User: The target is a bacterial DUF6292 domain-containing protein: MDPDPDLDFDDAPTRGLQRYVKAVAVELGLAGECTYADPGPPATAYLAVDGNLPSFPDRDLALQWDEEYGWAAAVETRSGEPPIVISYLGGDVLSTPAAVAAFLAALLHDAHPGDPRPIRLRAYGAADDFVDRLSTYPP

The starting binder is a nanobody: EVQLVESGGGLVQPGRSLTLSCAASGFTLSGRYLGWYRQAPGKQRELVAAIYGEYPSYADSVKGRFTISRDNAKNSIYLQMNSLRPEDTALYYCAASGILRPRDTYWGQGTQVTVSS

Computed backbone of the complex, before any changes:
């Protein structure tokens, strides 16, 4: 089912995910066509980033998000292979757009933010406030 | 005309403190990645501290000793340098760039910090 801006067709968490991903993209100055969100389960998102990490000057850079591990910076690989994750932001799975932007900017300026190890921040279906936070994410 | 002007450098004894200032003109600091870099003679320029929004970051060699901050009303950033060591001796540069465009970095002319007995 594709998302629809009409409340009658999409549930509140799906619309919230779209608003959250857009807020992150706007903070980074990315156009809407650079983004993709999938309500899941588990929910995921992807942002194509203009620029390259200094350590990987010939590979496309992306930000990935999922509802369990949060944001990660990854470099694209050869066709048919999964991207290589360079670092996970950690902390809040719904990190603020400014926090995500700070993370990416630090990577692009040859700093080493975050952690290369994946740490599960929450489980899909957990009895937590994630769905409520996403459902009420501001426009 | 974009301009960054550093000030506050000087000669200090080891263990002392110094505050560097950088005033921006021709653009606002809001929405930019702001940093202090340093270059000692014969060495490459290295990042010392950076800030985006309220999120600072630091090189390992200065963590716990240096603090970066910003004052948007004065369109300025600062570097508080405590517990200075001789290896902190360098020409210090202020820099401002877009988040995704490190090659579009604006640089100041630099201010000299010398730490010696």
């Amino acid at each position: 089912m594709d998302p629809d801006p009409d409340l009658d067709f999409d549930d509140a968490p799906t619309r919230g995910l779209q608003r959250y991903v857009k807020a992150v993209a706007v903070e980074l100055g990315l156009a809407g066509e650079c983004t993709y969100a999938d309500p899941g389960p588990p929910a995921t998102a992807y942002l194509a980033v203009d620029g390259n990490l200094p350590s990987f000057p010939d590979r496309d850079l992306a930000l990935q998000w999922d509802e369990e591990y949060g944001w990660a910076a990854a470099v694209e690989t050869r066709s048919g292979e999964p991207p290589i994750v360079i670092s996970y932001l950690g902390g809040d799975v719904l990190s603020t757009p400014a926090a995500v932007a700070a993370f990416l900017a630090a990577l692009l300026h040859d700093a080493h933010p975050g952690d290369p190890r994946p740490i599960r921040l929450r489980a899909y279906g957990a009895a937590d406030d994630f769905v409520d936070r996403l459902s009420t994410y501001p426009p | 005309e974009v301009q960054l002007v550093e000030s506050g450098g000087g000669l200090v004894q080891p263990g002392r403190s110094l505050t560097l200032s950088c005033a921006a003109s021709g653009f606002t600091l809001s929405g930019r990645y702001l940093g202090w870099y340093r270059q000692a003679p014969g060495k490459q320029r290295e990042l010392v501290a950076a800030i985006y929004g309220e999120y600072p970051s630091y090189a390992d060699s200065v963590k716990g000793r240096f603090t970066i901050s910003r004052d948007n009303a004065k369109n300025s950033i600062y570097l508080q340098m405590n517990s200075l060591r001789p290896e902190d001796t360098a020409l210090y540069y202020c820099a401002a760039s877009g988040i995704l465009r490190p090659r579009d970095t604006y640089w100041g002319q630099g201010t000299q910090v010398t730490v010696s007995s």

Where do they meet?

Advisor: These structures and binding effects are model predictions, so experiments might show something different. Numbering is sequential along each chain, with no antibody scheme.

The site is largely helical and rich in alanine. The binder's CDR1 loop lays Tyr33 over target Ala105, Ala106 and His109. In CDR2, Tyr52 hydrogen-bonds to target Glu27 and packs against it, Ala98, Ala101 and Ala102, while Tyr55 hydrogen-bonds to target Thr96 and covers Ala98, Ala99 and Ala102. In CDR3, Ile99 meets target Leu28 and Ala105, and Leu100 meets target Val49 and Leu104. Binder Ser97 hydrogen-bonds to target His109, where binder Pro102 also rests.

User: The first step mutates the binder's Tyr52 to Asp and Pro102 to Arg. What happens?

Advisor: The modelled interaction gets far weaker, and no reliable pose emerges. Asp would replace a hydrogen-bonding ring with a negative charge beside target Glu27, a likely penalty, though Arg102 may contribute.

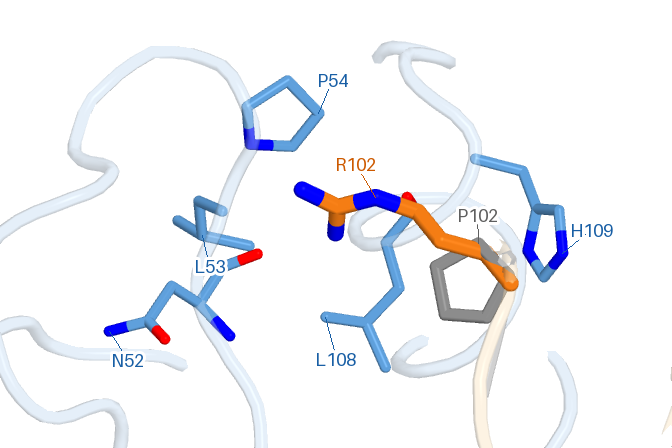
Pro102 to Arg is overlaid on the starting pose near target Leu108 and His109, with the old side chain gray, the new one orange and target residues blue. In every panel, a dashed line is a polar contact in that particular model; the description keeps to bonds found in a majority of the models.

User: What about Ile99 to Pro with Leu100 to Asp?

Advisor: This greatly weakens the modelled interaction, leaving the binder's placement uncertain. Both original side chains touch target leucines. Proline may distort CDR3, and aspartate is costly to bury against hydrocarbon.

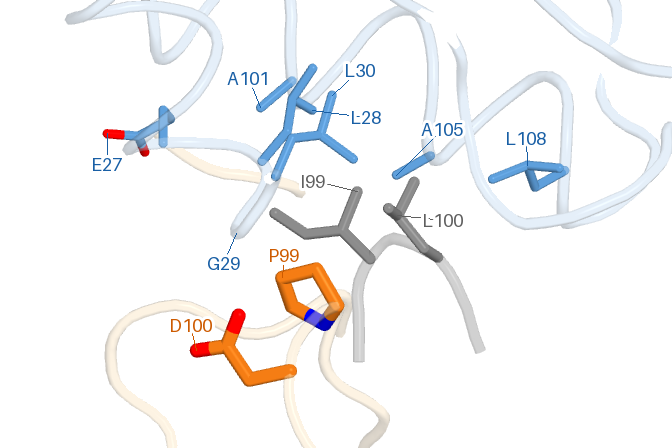
Ile99 to Pro and Leu100 to Asp are overlaid on the starting pose near target Leu28, Leu30 and Ala105.

User: And Gly53 to Ser?

Advisor: The modelled interaction gets stronger, making this the running best. Glycine has no steady target contact at this CDR2 position, and serine only grazes target Ala98. That explains little, though serine might steady the loop.

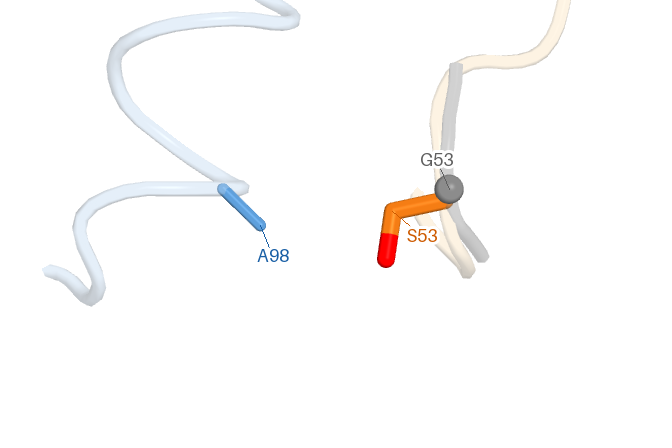
Gly53 to Ser is shown beside target Ala98.

User: Next, Tyr33 to Asp, Tyr55 to Asn, Gly98 to His and Leu100 to Lys?

Advisor: The result is a far weaker modelled interaction, without a dependable pose. Two rings covering target alanines disappear, and a charge replaces Leu100, which in the running best lies against target Leu30 and Leu104. Histidine also adds bulk where Gly98 brushes target His109. Any of these could matter.

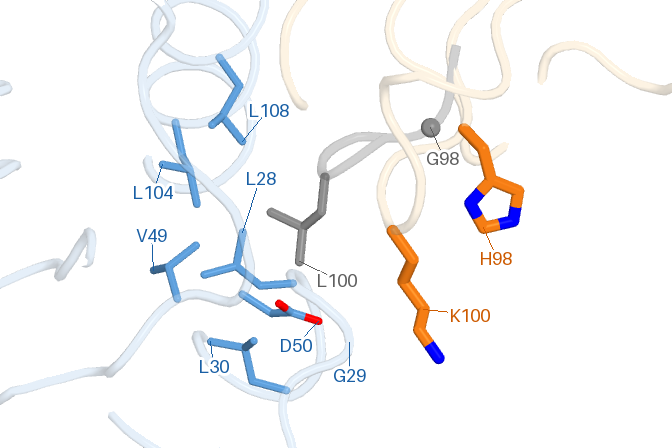
Leu100 to Lys and Gly98 to His are overlaid on the earlier pose near target Leu30, Val49 and Leu104.

User: How do Tyr33 to Gly and Tyr52 to Ala fare?

Advisor: They make the modelled interaction much weaker, and the pose is unresolved. No charge is added, so the likely cause is lost aromatic packing on the helix, along with the hydrogen bond to target Glu27.

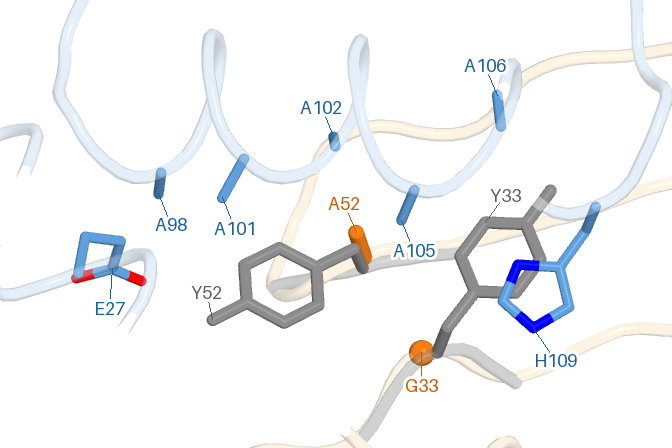
Tyr33 to Gly and Tyr52 to Ala are overlaid on the earlier pose near target Glu27, Ala102 and Ala105.

User: Suppose the step is Tyr33 to Asp, Tyr52 to Thr, Ser53 to Glu and Ile99 to Tyr.

Advisor: The modelled interaction weakens sharply, with no trustworthy placement. The same two rings are lost, and two acids arrive near a mostly nonpolar surface. Tyrosine may also be too large for Ile99's place against target Leu28 and Ala105.

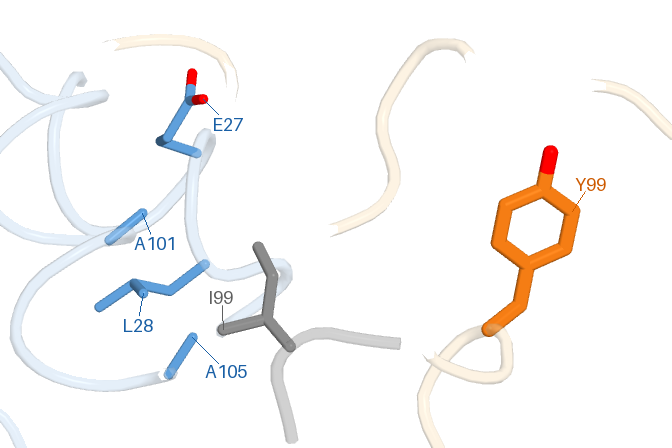
Ile99 to Tyr is overlaid on the earlier pose near target Leu28 and Ala105.

User: What of Tyr55 to Asp, Ile99 to Leu, Leu100 to Tyr and Thr105 to Ser?

Advisor: Again the modelled interaction is far weaker and the pose uncertain. Aspartate probably cannot both cover the alanines and reach target Thr96 as Tyr55 does, and two hydrophobic CDR3 side chains change shape. Binder Thr105 has no steady contact to lose.

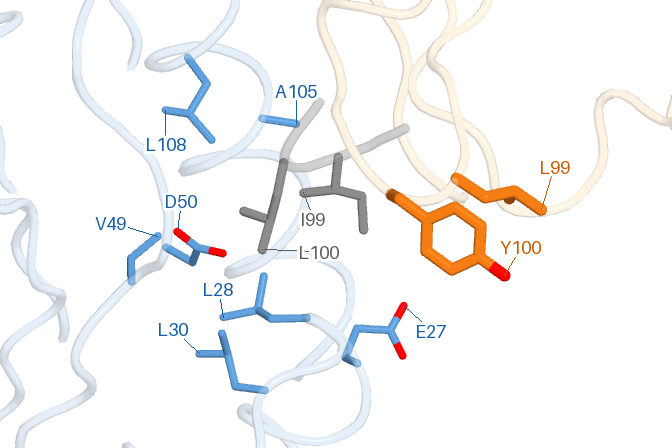
Ile99 to Leu and Leu100 to Tyr are overlaid on the earlier pose near target Leu28, Leu30 and Val49.

User: And Pro102 to Val alone?

Advisor: The modelled interaction stays about the same, so proline remains. Valine keeps the contact with target His109 and adds target Leu108, but binder Leu100 loses target Leu104. The gain and loss may cancel.

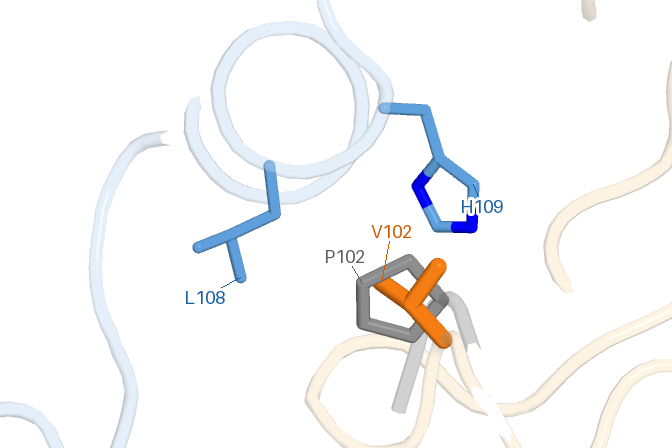
Pro102 to Val is shown with target Leu108 and His109.

User: What does Ser53 to Ile do?

Advisor: It leaves the modelled interaction far weaker. Isoleucine grazes target Glu27 as well as Ala98, while binder Ile99 gains target Ala101 and binder Leu100 gains target Leu108. These contacts don't explain the decline; perhaps a bulky, branched residue strains CDR2.

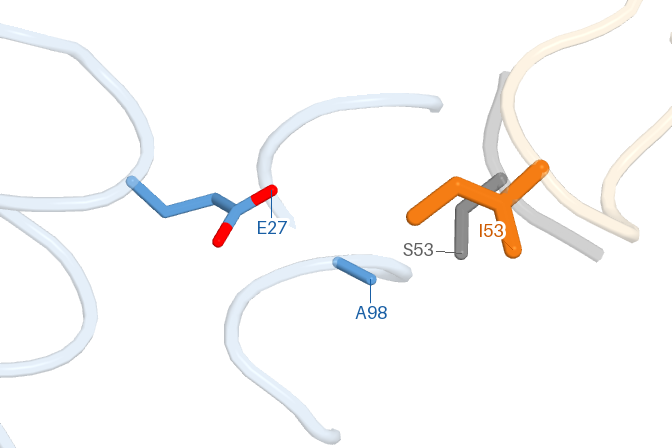
Ser53 to Ile is shown with target Glu27 and Ala98.

User: How about Tyr33 to Phe with Ser57 to Tyr?

Advisor: The modelled interaction gets much stronger, and both mutations join Ser53 in the running best. Phe33 keeps tyrosine's packing partners. In CDR2, Ser57 has no steady contact, whereas Tyr57 lies against target loop residues Ala111, His112 and Pro113 and hydrogen-bonds to the His112 backbone. That wider interface plausibly helps, although this step doesn't separate the mutations.

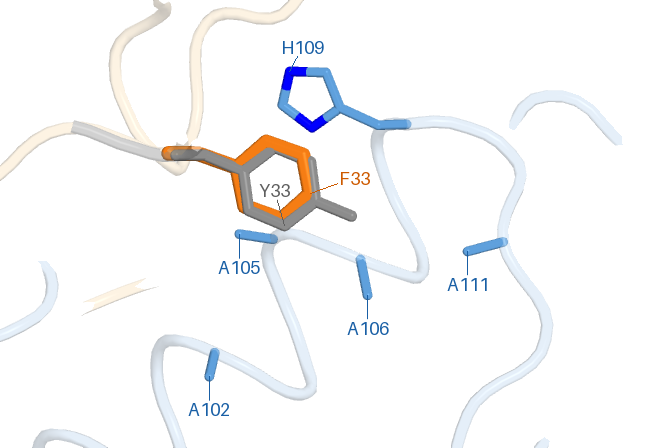
Tyr33 to Phe is shown with target Ala105, Ala106 and His109.

User: Then Phe33 to Lys, Ser53 to Gly, Tyr55 to Arg and Ile99 to Val?

Advisor: A much weaker modelled interaction follows, with no reliable pose. Flexible, charged side chains probably substitute poorly for rings on the target's alanines. The step also undoes the helpful Ser53 and shortens the side chain touching target Leu28.

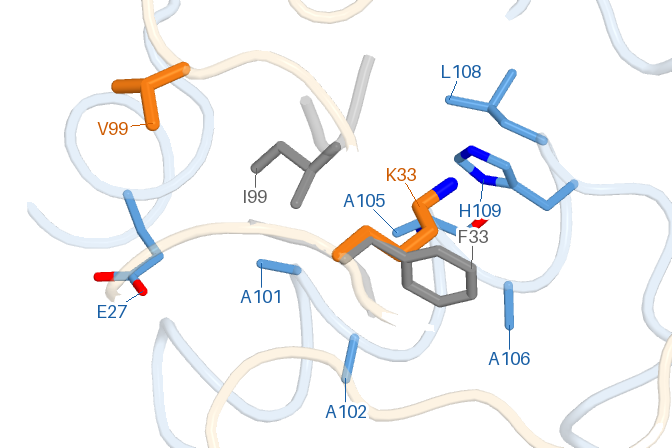
Phe33 to Lys and Ile99 to Val are overlaid on the earlier pose near target Ala105, Ala106 and His109.

User: What comes of Leu29 to Ile, Tyr57 to Thr, Gly98 to Arg and Ile99 to Val?

Advisor: The modelled interaction gets weaker. Thr57 touches target Ala106 instead of the loop, Val99 keeps target Ala105 but loses Leu28, and binder Tyr52 stops packing against target Glu27. These losses seem to outweigh a new contact between framework Leu47 and target Ala111. Binder position 29 still lacks steady contact, and Arg98, like glycine, only brushes target His109.

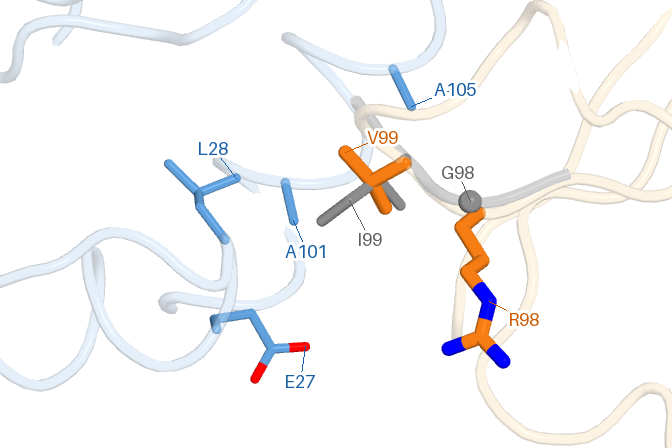
Ile99 to Val and Gly98 to Arg are shown with target Leu28 and Ala105.

User: And Tyr52 to Phe, Tyr55 to Gly, Tyr57 to Asp and Thr105 to Arg?

Advisor: Together they weaken the modelled interaction greatly, and no pose is dependable. All three CDR2 tyrosines lose their hydrogen-bonding hydroxyls, and two lose their rings. That probably matters more than replacing binder Thr105, which just skims target His109.

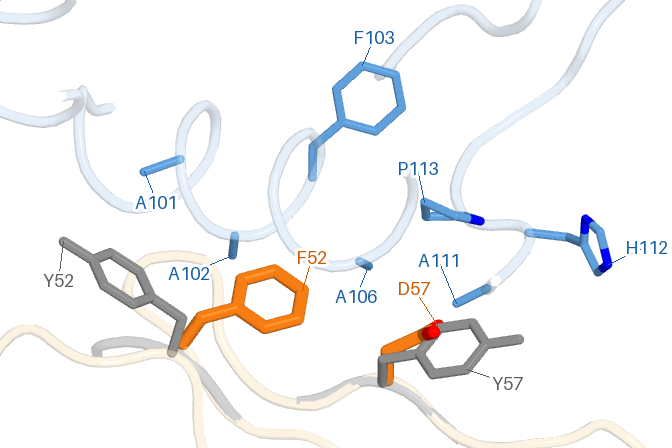
Tyr52 to Phe and Tyr57 to Asp are overlaid on the earlier pose near target Ala102, His112 and Pro113.

User: What about Leu29 to Ile, Arg32 to Leu, Phe33 to Tyr and Arg101 to Ser?

Advisor: The modelled interaction strengthens, and all four enter the running best. CDR1 positions 29 and 32 make no steady contact before or after, and Tyr33 packs as phenylalanine does. Ser101 grazes target His109, unlike the arginine, and binder Pro102 gains target Leu108. Removing two arginines may let the loops settle differently, but no single mutation can be credited.

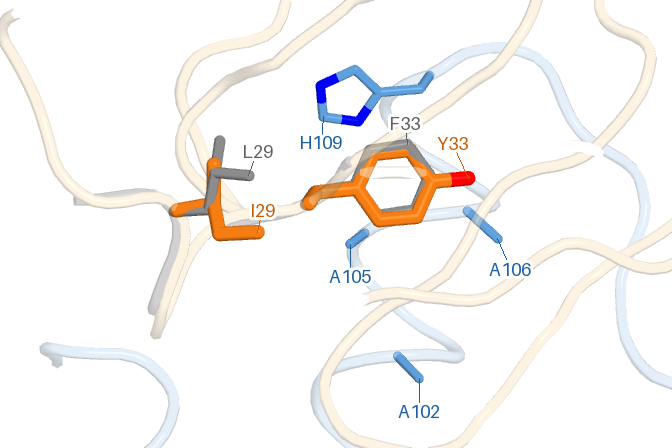
Phe33 to Tyr and Leu29 to Ile are shown with target Ala105, Ala106 and His109.

User: How do Tyr33 to His and Ser101 to Asp compare?

Advisor: The modelled interaction becomes far weaker, with the placement unresolved. Histidine's smaller, more polar ring may cover target Ala105 and Ala106 poorly, or aspartate's charge may be unwelcome in CDR3.

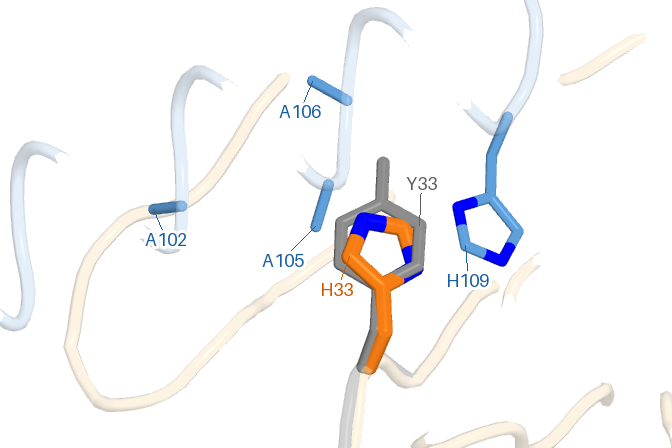
Tyr33 to His is overlaid on the earlier pose near target Ala105, Ala106 and His109.

User: And Tyr57 to Ser alone?

Advisor: That makes the modelled interaction weaker, so tyrosine stays. Serine loses the loop packing and the hydrogen bond to target His112, although binder Ile99 regains target Leu28. This isolates a contribution from Tyr57, presumably through its longer reach.

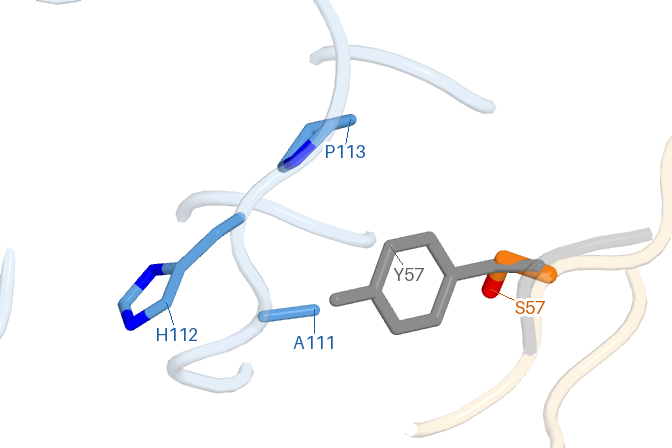
Tyr57 to Ser is shown with target Ala111, His112 and Pro113.

User: Which design ranks highest overall?

Advisor: It carries Leu29 to Ile, Arg32 to Leu, Gly53 to Ser, Ser57 to Tyr and Arg101 to Ser. Its interface is confidently predicted, and its modelled interaction is far stronger than the starting design's.

Its sequence is: EVQLVESGGGLVQPGRSLTLSCAASGFTISGLYLGWYRQAPGKQRELVAAIYSEYPYYADSVKGRFTISRDNAKNSIYLQMNSLRPEDTALYYCAASGILSPRDTYWGQGTQVTVSS

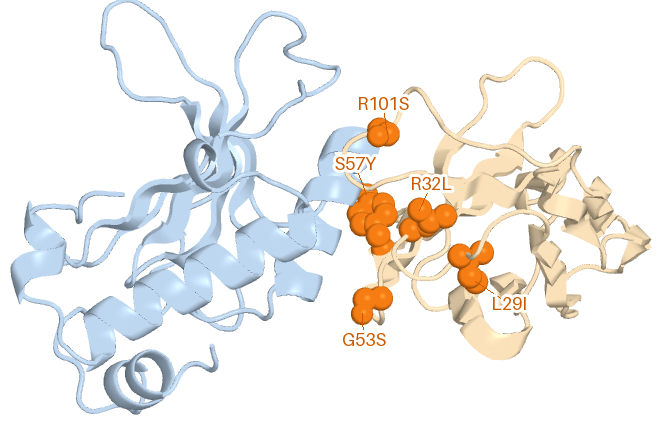
The whole final complex shows the target in pale blue, the binder in pale orange and side chains that differ from the start as orange spheres.

User: What does this target want from a binder?

Advisor: The predictions favor aromatic rings over its alanine-rich helix: Tyr or Phe at binder position 33, and tyrosines at 52 and 55 that also hydrogen-bond to target Glu27 and Thr96. Binder Tyr57 extends the interface to the loop around target His112, and serine suits position 53 better than glycine or isoleucine.

In CDR3, they favor keeping hydrophobic Ile99 and Leu100, with Ser97 hydrogen-bonding to target His109 and Pro or Val at 102. They argue against bulk at 53 and against replacing the rings or hydrophobic contacts with small or charged side chains, though most evidence for the latter comes from combined mutations.